# Antibody variants against Psychrobacter Immunity protein 8

Target, Immunity protein 8: MSIQYISFEDHQSFDGFEFRGGDYFDLNVNLTLGDEKGGDNFYFYITNDYDSSCDEIVIEDYEIYFRKKGVFVMKCFDKQILLDFIKSLIKDKGNNQNPSEVSTDLSEYFHWEFDNYVPYKD

Starting antibody Fv: VH: EVQLVESGGGLVQPGRSLRLSCTASGFQFGFHWMDWVRQAPGKGLEWVAEIKNKPDGGHTEYAESVKGRFTISRDDSKSIVYLQMNSLRTEDTALYYCTRARLTYGLKGPNGLMNVWGKGTTVTVSS VL: DIQMTQSPSSVSASVGDRVTITCRASQSISNLLNWYQQKPGKAPKLLIYKTNRLHSGVPSRFSGSGSGTDFTLTISSLQPEDFASYFCQQGYSSPLTFGGGTKVEME

The target site combines strand residues, including D26, Y43, Y45 and K68, with loops carrying D10, Y24, D49 to D51, and W112 to N116. Antibody residues are labelled heavy or light, and numbering runs sequentially along each chain rather than following an antibody scheme. All structures and effects come from comparing computed models, and none is measured. Each design makes one change to the best so far, called the incumbent.

## CDR-H3 and the light framework

Design 1. What does heavy R102N, in CDR-H3, do to the starting antibody?

Prediction: The change is predicted to be deleterious. A long cation becomes a short, neutral amide, but neither antibody is placed reliably on the target, so contacts cannot explain the result.

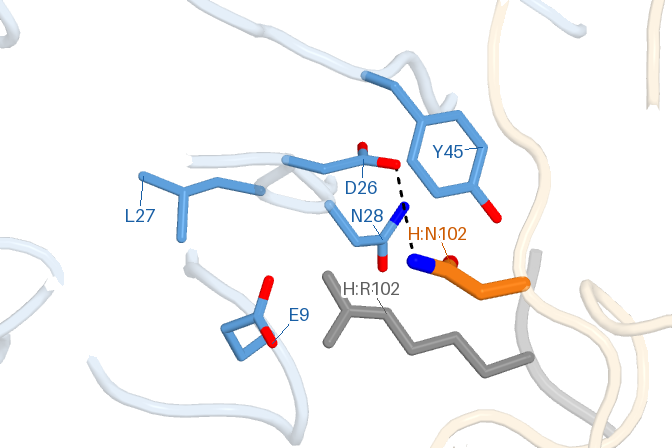
Heavy R102N is shown with the old side chain gray, the new one orange, and target residues including D26 and Y45 blue. Only one of the repeated predictions is pictured each time, with dashes for its possible hydrogen bonds; the text counts only contacts that most of the models share.

Design 2. How does heavy R102H compare with the start?

Prediction: It is disfavored by the calculation, and the start remains the incumbent. Histidine is shorter than arginine and mostly uncharged, though the pose is again too uncertain to support an explanation.

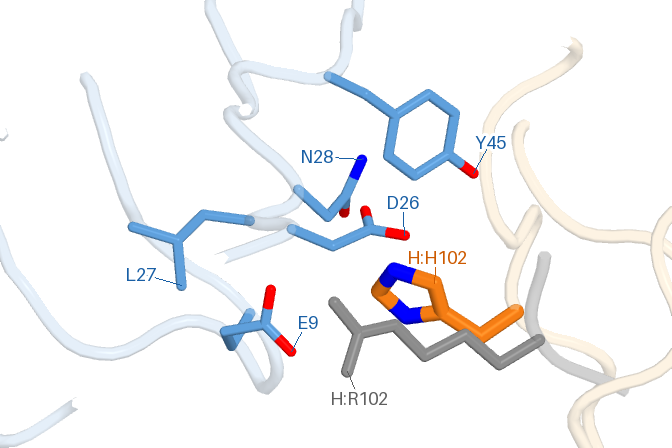
Heavy R102H appears with target E9, D26 and Y45.

Design 3. What follows from the framework change light Y49N?

Prediction: Predicted affinity rises, and this becomes the incumbent. The antibody now adopts a credible pose, with light N49 grazing target Y24. A smaller side chain may leave more room for that ring, but there is no reliable earlier pose for comparison.

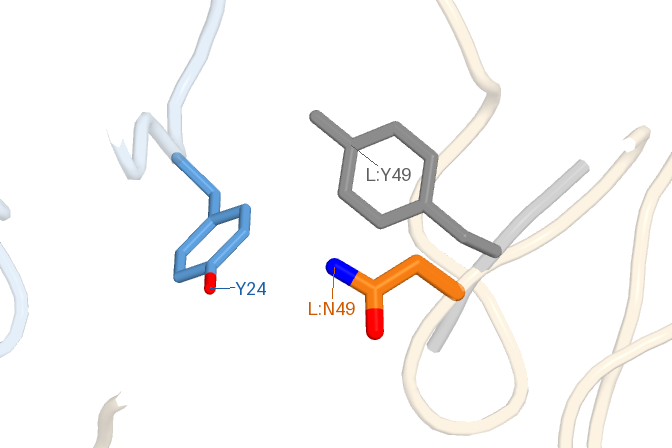
Light Y49N is drawn beside target Y24.

## CDR-H2 and the region around target Y43 and N116

Design 4. What is the effect of adding a methyl group with heavy G57A?

Prediction: The predicted effect is positive, and the change is carried forward. Both glycine and alanine only brush target N116. Nearby, heavy K54 gains a salt bridge to target E113, while heavy P55 stops resting against that glutamate. Alanine restricts the backbone more than glycine, so it may act by shaping the loop.

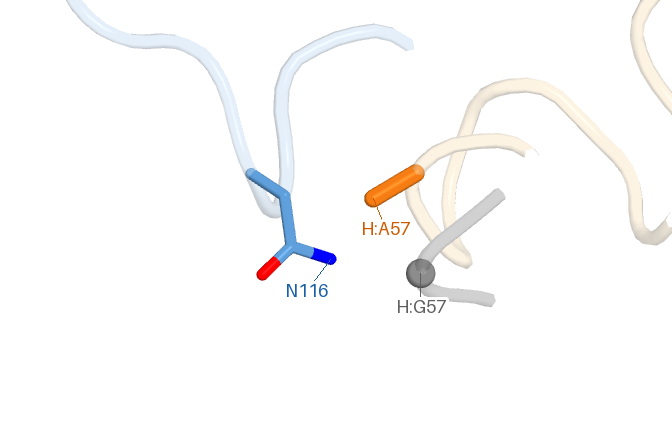
Heavy G57A is shown near target N116.

Design 5. How does the antibody respond to heavy N53M?

Prediction: Predicted affinity falls sharply. Heavy N53 hydrogen-bonds to target Y43, whereas the methionine variant cannot be positioned with confidence. The longer, nonpolar side chain probably forfeits a bond that helps locate the loop.

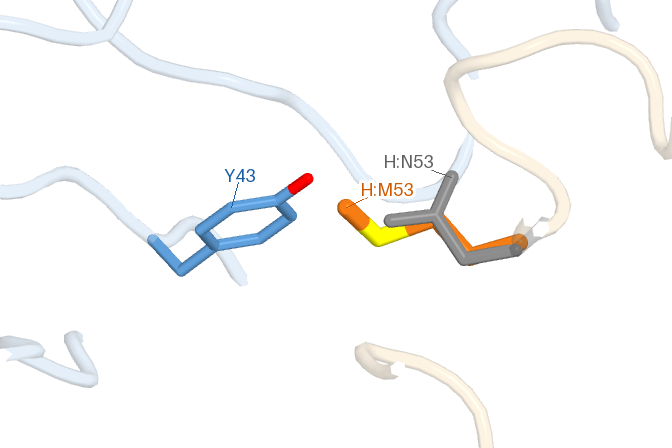
Heavy N53M is overlaid on the incumbent's pose beside target Y43.

## CDR-H3 across the target strands

Design 6. What happens with heavy R102M?

Prediction: The calculation strongly disfavors it. In the incumbent, heavy R102 forms a salt bridge with target D26 and lies against target Y45. Methionine makes only glancing contact with target E9 and D26. Heavy R100 gains packing and a salt bridge with target E9, which apparently cannot make up for the lost interactions.

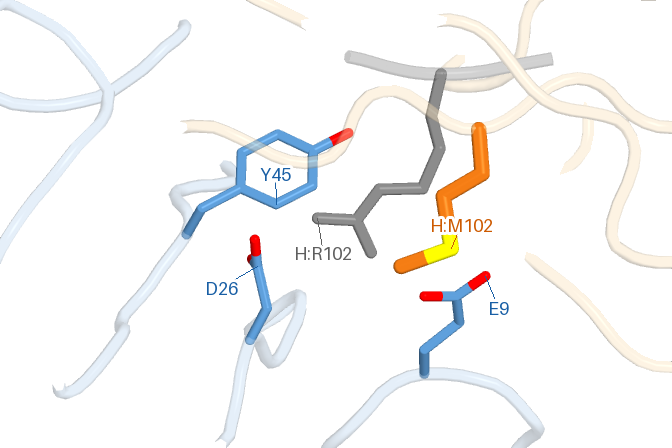
Heavy R102M is pictured with target E9, D26 and Y45.

Design 7. What does introducing an acid through heavy P110D do?

Prediction: Predicted affinity increases greatly, making this the incumbent. Proline has no consistent contact with the target, while aspartate forms a salt bridge with target K68. Pairing with this basic residue on a largely acidic site plausibly explains the gain, although removing proline may also relax the loop.

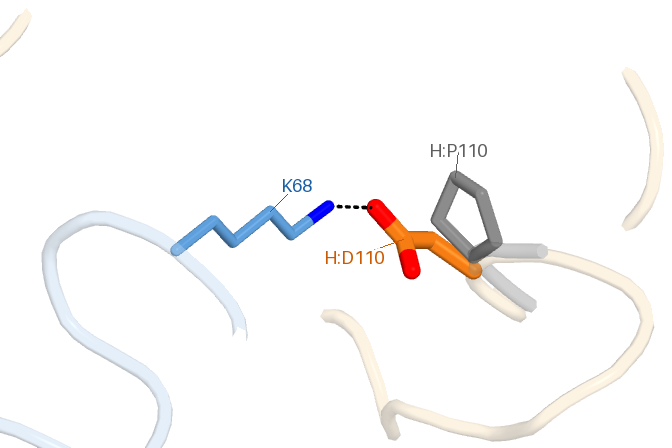
Heavy P110D appears beside target K68.

Design 8. How does a larger ring fare in heavy Y105W?

Prediction: It is predicted to be strongly deleterious. Tyrosine nestles against target Y45, K68 and V71 and makes a backbone hydrogen bond to target D26. Tryptophan contacts target D26, Y45, T47 and V71, but lacks that bond and the K68 contact.

Heavy L107 also loses its backbone bond to target D49 and its contact with target D51, and light K50 loses its hydrogen bond to target Y24. The bulkier ring seems to displace its neighbors, at a cost that a new contact between heavy Q28 and target H11 does not offset.

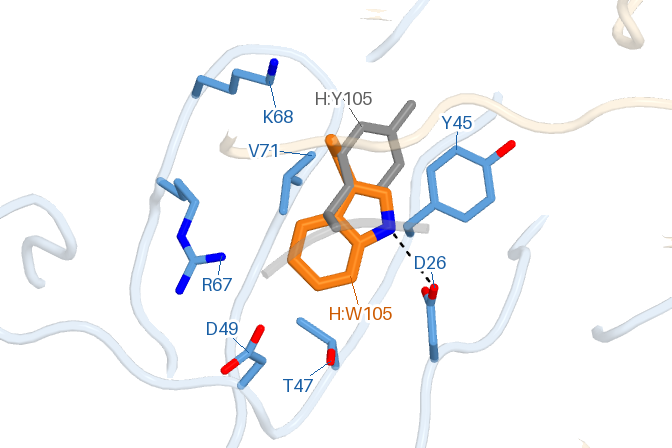
Heavy Y105W is shown among target residues including D26, Y45, T47, K68 and V71.

Design 9. What if heavy Y105F removes just the hydroxyl?

Prediction: The change is predicted to be neutral, so the incumbent keeps tyrosine. Phenylalanine preserves the backbone bond to target D26 and the packing with target Y45, K68 and V71. Ring size and shape therefore appear to matter more than the hydroxyl.

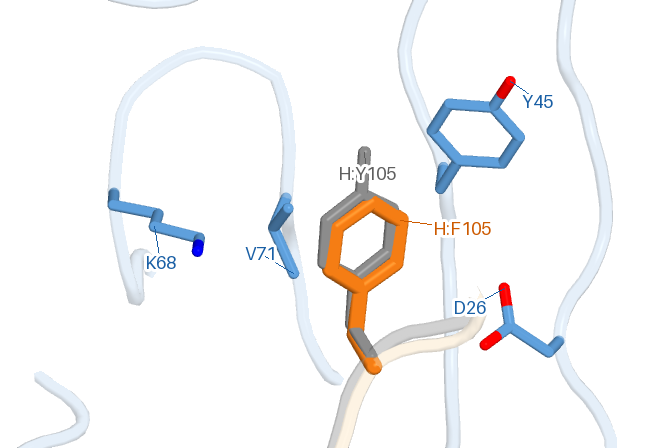
Heavy Y105F is drawn with target D26, Y45, K68 and V71.

## CDR-H2 and CDR-H3 beside the target loops

Design 10. What results from heavy A57T?

Prediction: Predicted affinity decreases. Contact with target N116 stays marginal, but heavy K54 loses its salt bridge to target E113 and heavy P55 comes away from target W112. Farther off, heavy L107 gains contact with target Y50. Branched threonine may disturb a loop shape that alanine supports.

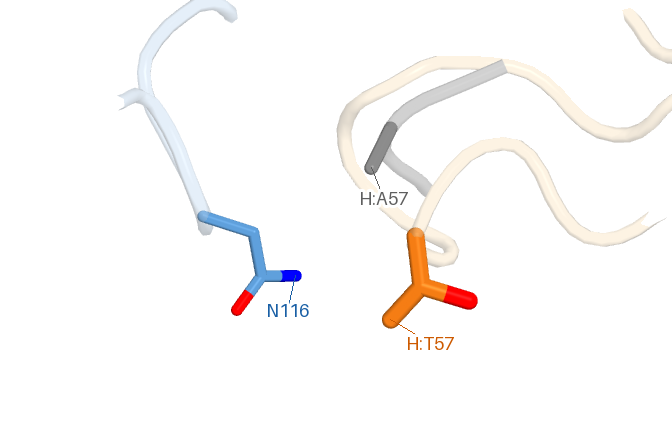
Heavy A57T appears near target N116.

Design 11. How does heavy G106S affect the interface?

Prediction: The predicted effect is negative. Serine, like glycine, only skims target D49 and R67. Its neighbor heavy L107 gains contact with target C54 but loses the backbone bond to target D49, suggesting that glycine permits a turn that serine makes less easily.

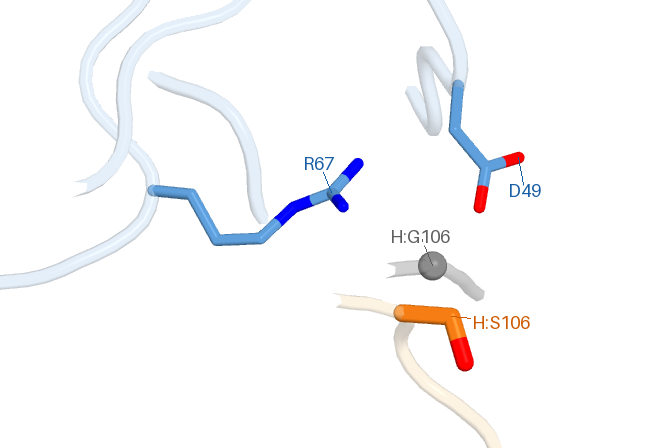
Heavy G106S is shown with target D49 and R67.

Design 12. What is expected of heavy T104L?

Prediction: Predicted affinity falls steeply. Either residue sits against target D26, yet with leucine present, light K50 loses both its hydrogen bond and its packing with target Y24. The larger, nonpolar side chain may crowd the place where both antibody chains meet the target.

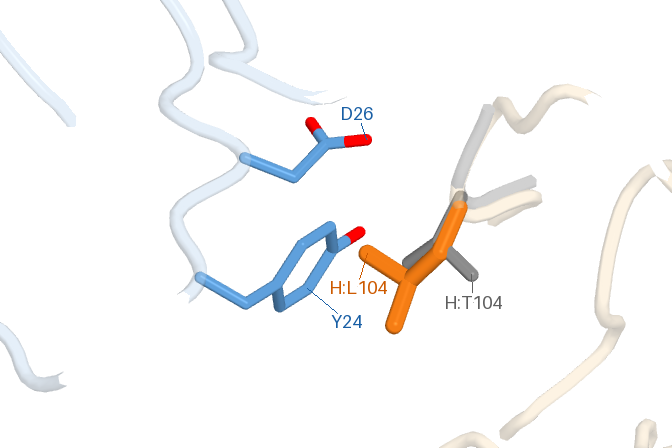
Heavy T104L is pictured with target Y24 and D26.

Design 13. What does heavy P55A do in CDR-H2?

Prediction: The predicted effect is strongly negative. Alanine keeps the backbone hydrogen bond to target N116 but gives up proline's contacts with target Y43 and W112. The salt bridge from heavy K54 to target E113 also disappears. Proline probably both stiffens the loop and offers a nonpolar surface to the aromatic rings.

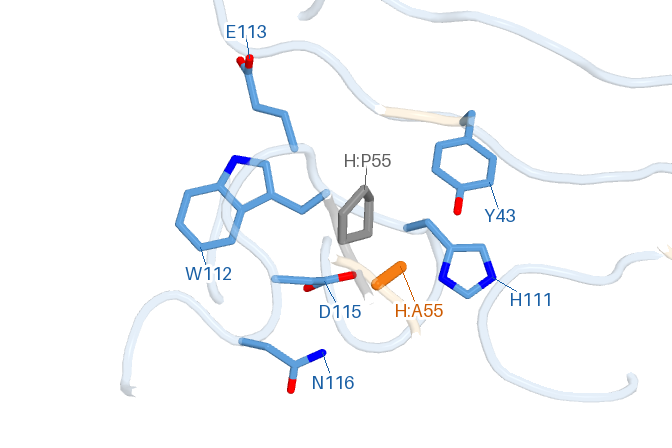
Heavy P55A is drawn among target residues including Y43, W112, E113 and N116.

Design 14. How does the polar replacement heavy L107N fare?

Prediction: Predicted affinity is essentially unchanged, and leucine stays. Asparagine still contacts target D51 but loses the packing and backbone bond with target D49. The contacts do not explain why this loss is tolerated.

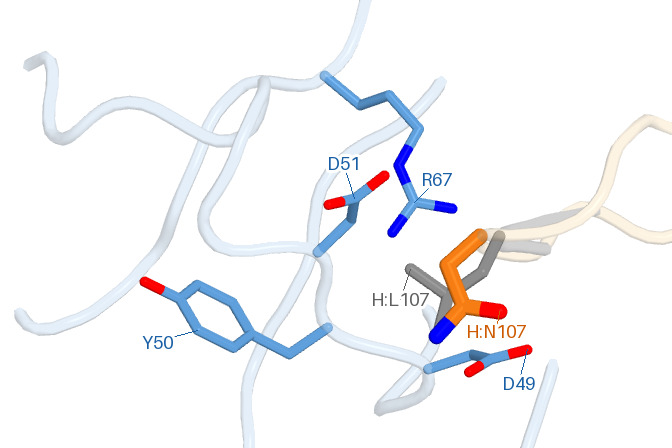
Heavy L107N appears with target D49, Y50, D51 and R67.

## CDR-H3 and CDR-H1 on the strand surface

Design 15. What happens when heavy R102K exchanges one cation for another?

Prediction: Lysine is disfavored by the calculation. It retains the hydrogen bond to the backbone of target D26 and the contact with target Y45, but loses the salt bridge to D26. Charge alone seems insufficient, perhaps because arginine's broad guanidinium group can reach backbone and carboxylate together.

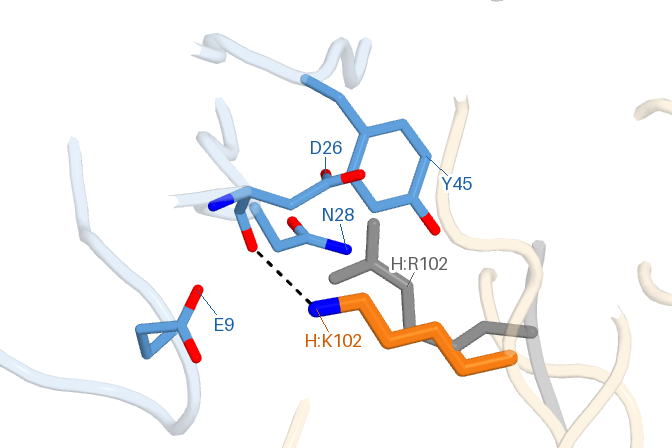
Heavy R102K is shown with target E9, D26, N28 and Y45.

Design 16. What is the effect of heavy F31W in CDR-H1?

Prediction: Predicted affinity decreases substantially. Tryptophan keeps phenylalanine's contacts with target N41, F42, Y43 and E113 and adds a hydrogen bond to target N30. However, heavy K54 loses its salt bridge to target E113, and heavy P55 loses contact with target W112. Fitting the larger ring may push CDR-H2 out of place.

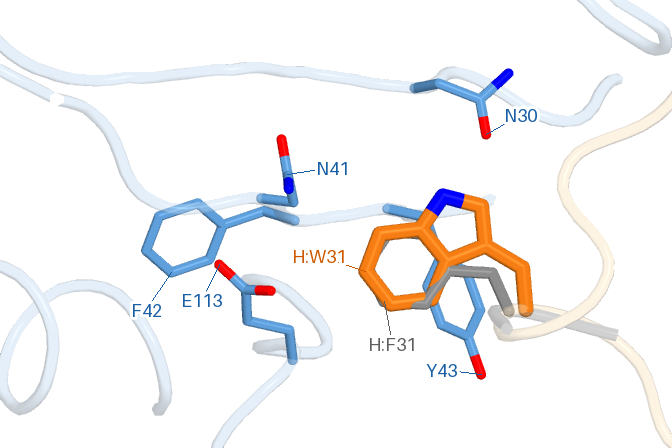
Heavy F31W is drawn with target N30, N41, F42, Y43 and E113.

## The whole interface

The best overall is design 7, which carries light Y49N, heavy G57A and heavy P110D. Its predicted affinity is far above that of the start, and its interface is modelled with confidence.

Its sequence: VH: EVQLVESGGGLVQPGRSLRLSCTASGFQFGFHWMDWVRQAPGKGLEWVAEIKNKPDAGHTEYAESVKGRFTISRDDSKSIVYLQMNSLRTEDTALYYCTRARLTYGLKGDNGLMNVWGKGTTVTVSS VL: DIQMTQSPSSVSASVGDRVTITCRASQSISNLLNWYQQKPGKAPKLLINKTNRLHSGVPSRFSGSGSGTDFTLTISSLQPEDFASYFCQQGYSSPLTFGGGTKVEME

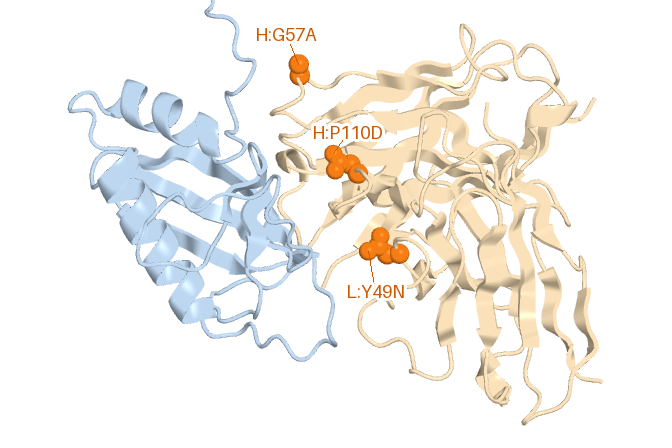
The whole complex shows the target in pale blue and the antibody in pale orange, with side chains that differ from the start as orange spheres.

The predictions favor charges matched to their local partners: arginine at heavy 102 for target D26, and aspartate at heavy 110 for target K68. The model also pairs heavy K54 with target E113, heavy R100 with target D10, and light K50 and R53 with target D49, although no design varies these positions.

For packing, they favor phenylalanine at heavy 31 and proline at heavy 55 around target Y43, with tyrosine or phenylalanine at heavy 105 against target Y45. Asparagines at heavy 53 and light 49 supply hydrogen bonds to target Y43 and Y24, respectively. Compact residues suit the loops: alanine at heavy 57, threonine at heavy 104 and glycine at heavy 106. Heavy 107 accepts either leucine or asparagine.

The calculation argues against giving up heavy N53, P55 or R102, and against extra bulk at heavy 31, 57, 104, 105 or 106. Each larger residue tried beyond the favored size keeps local contact with the target but costs interactions elsewhere in the predicted interface.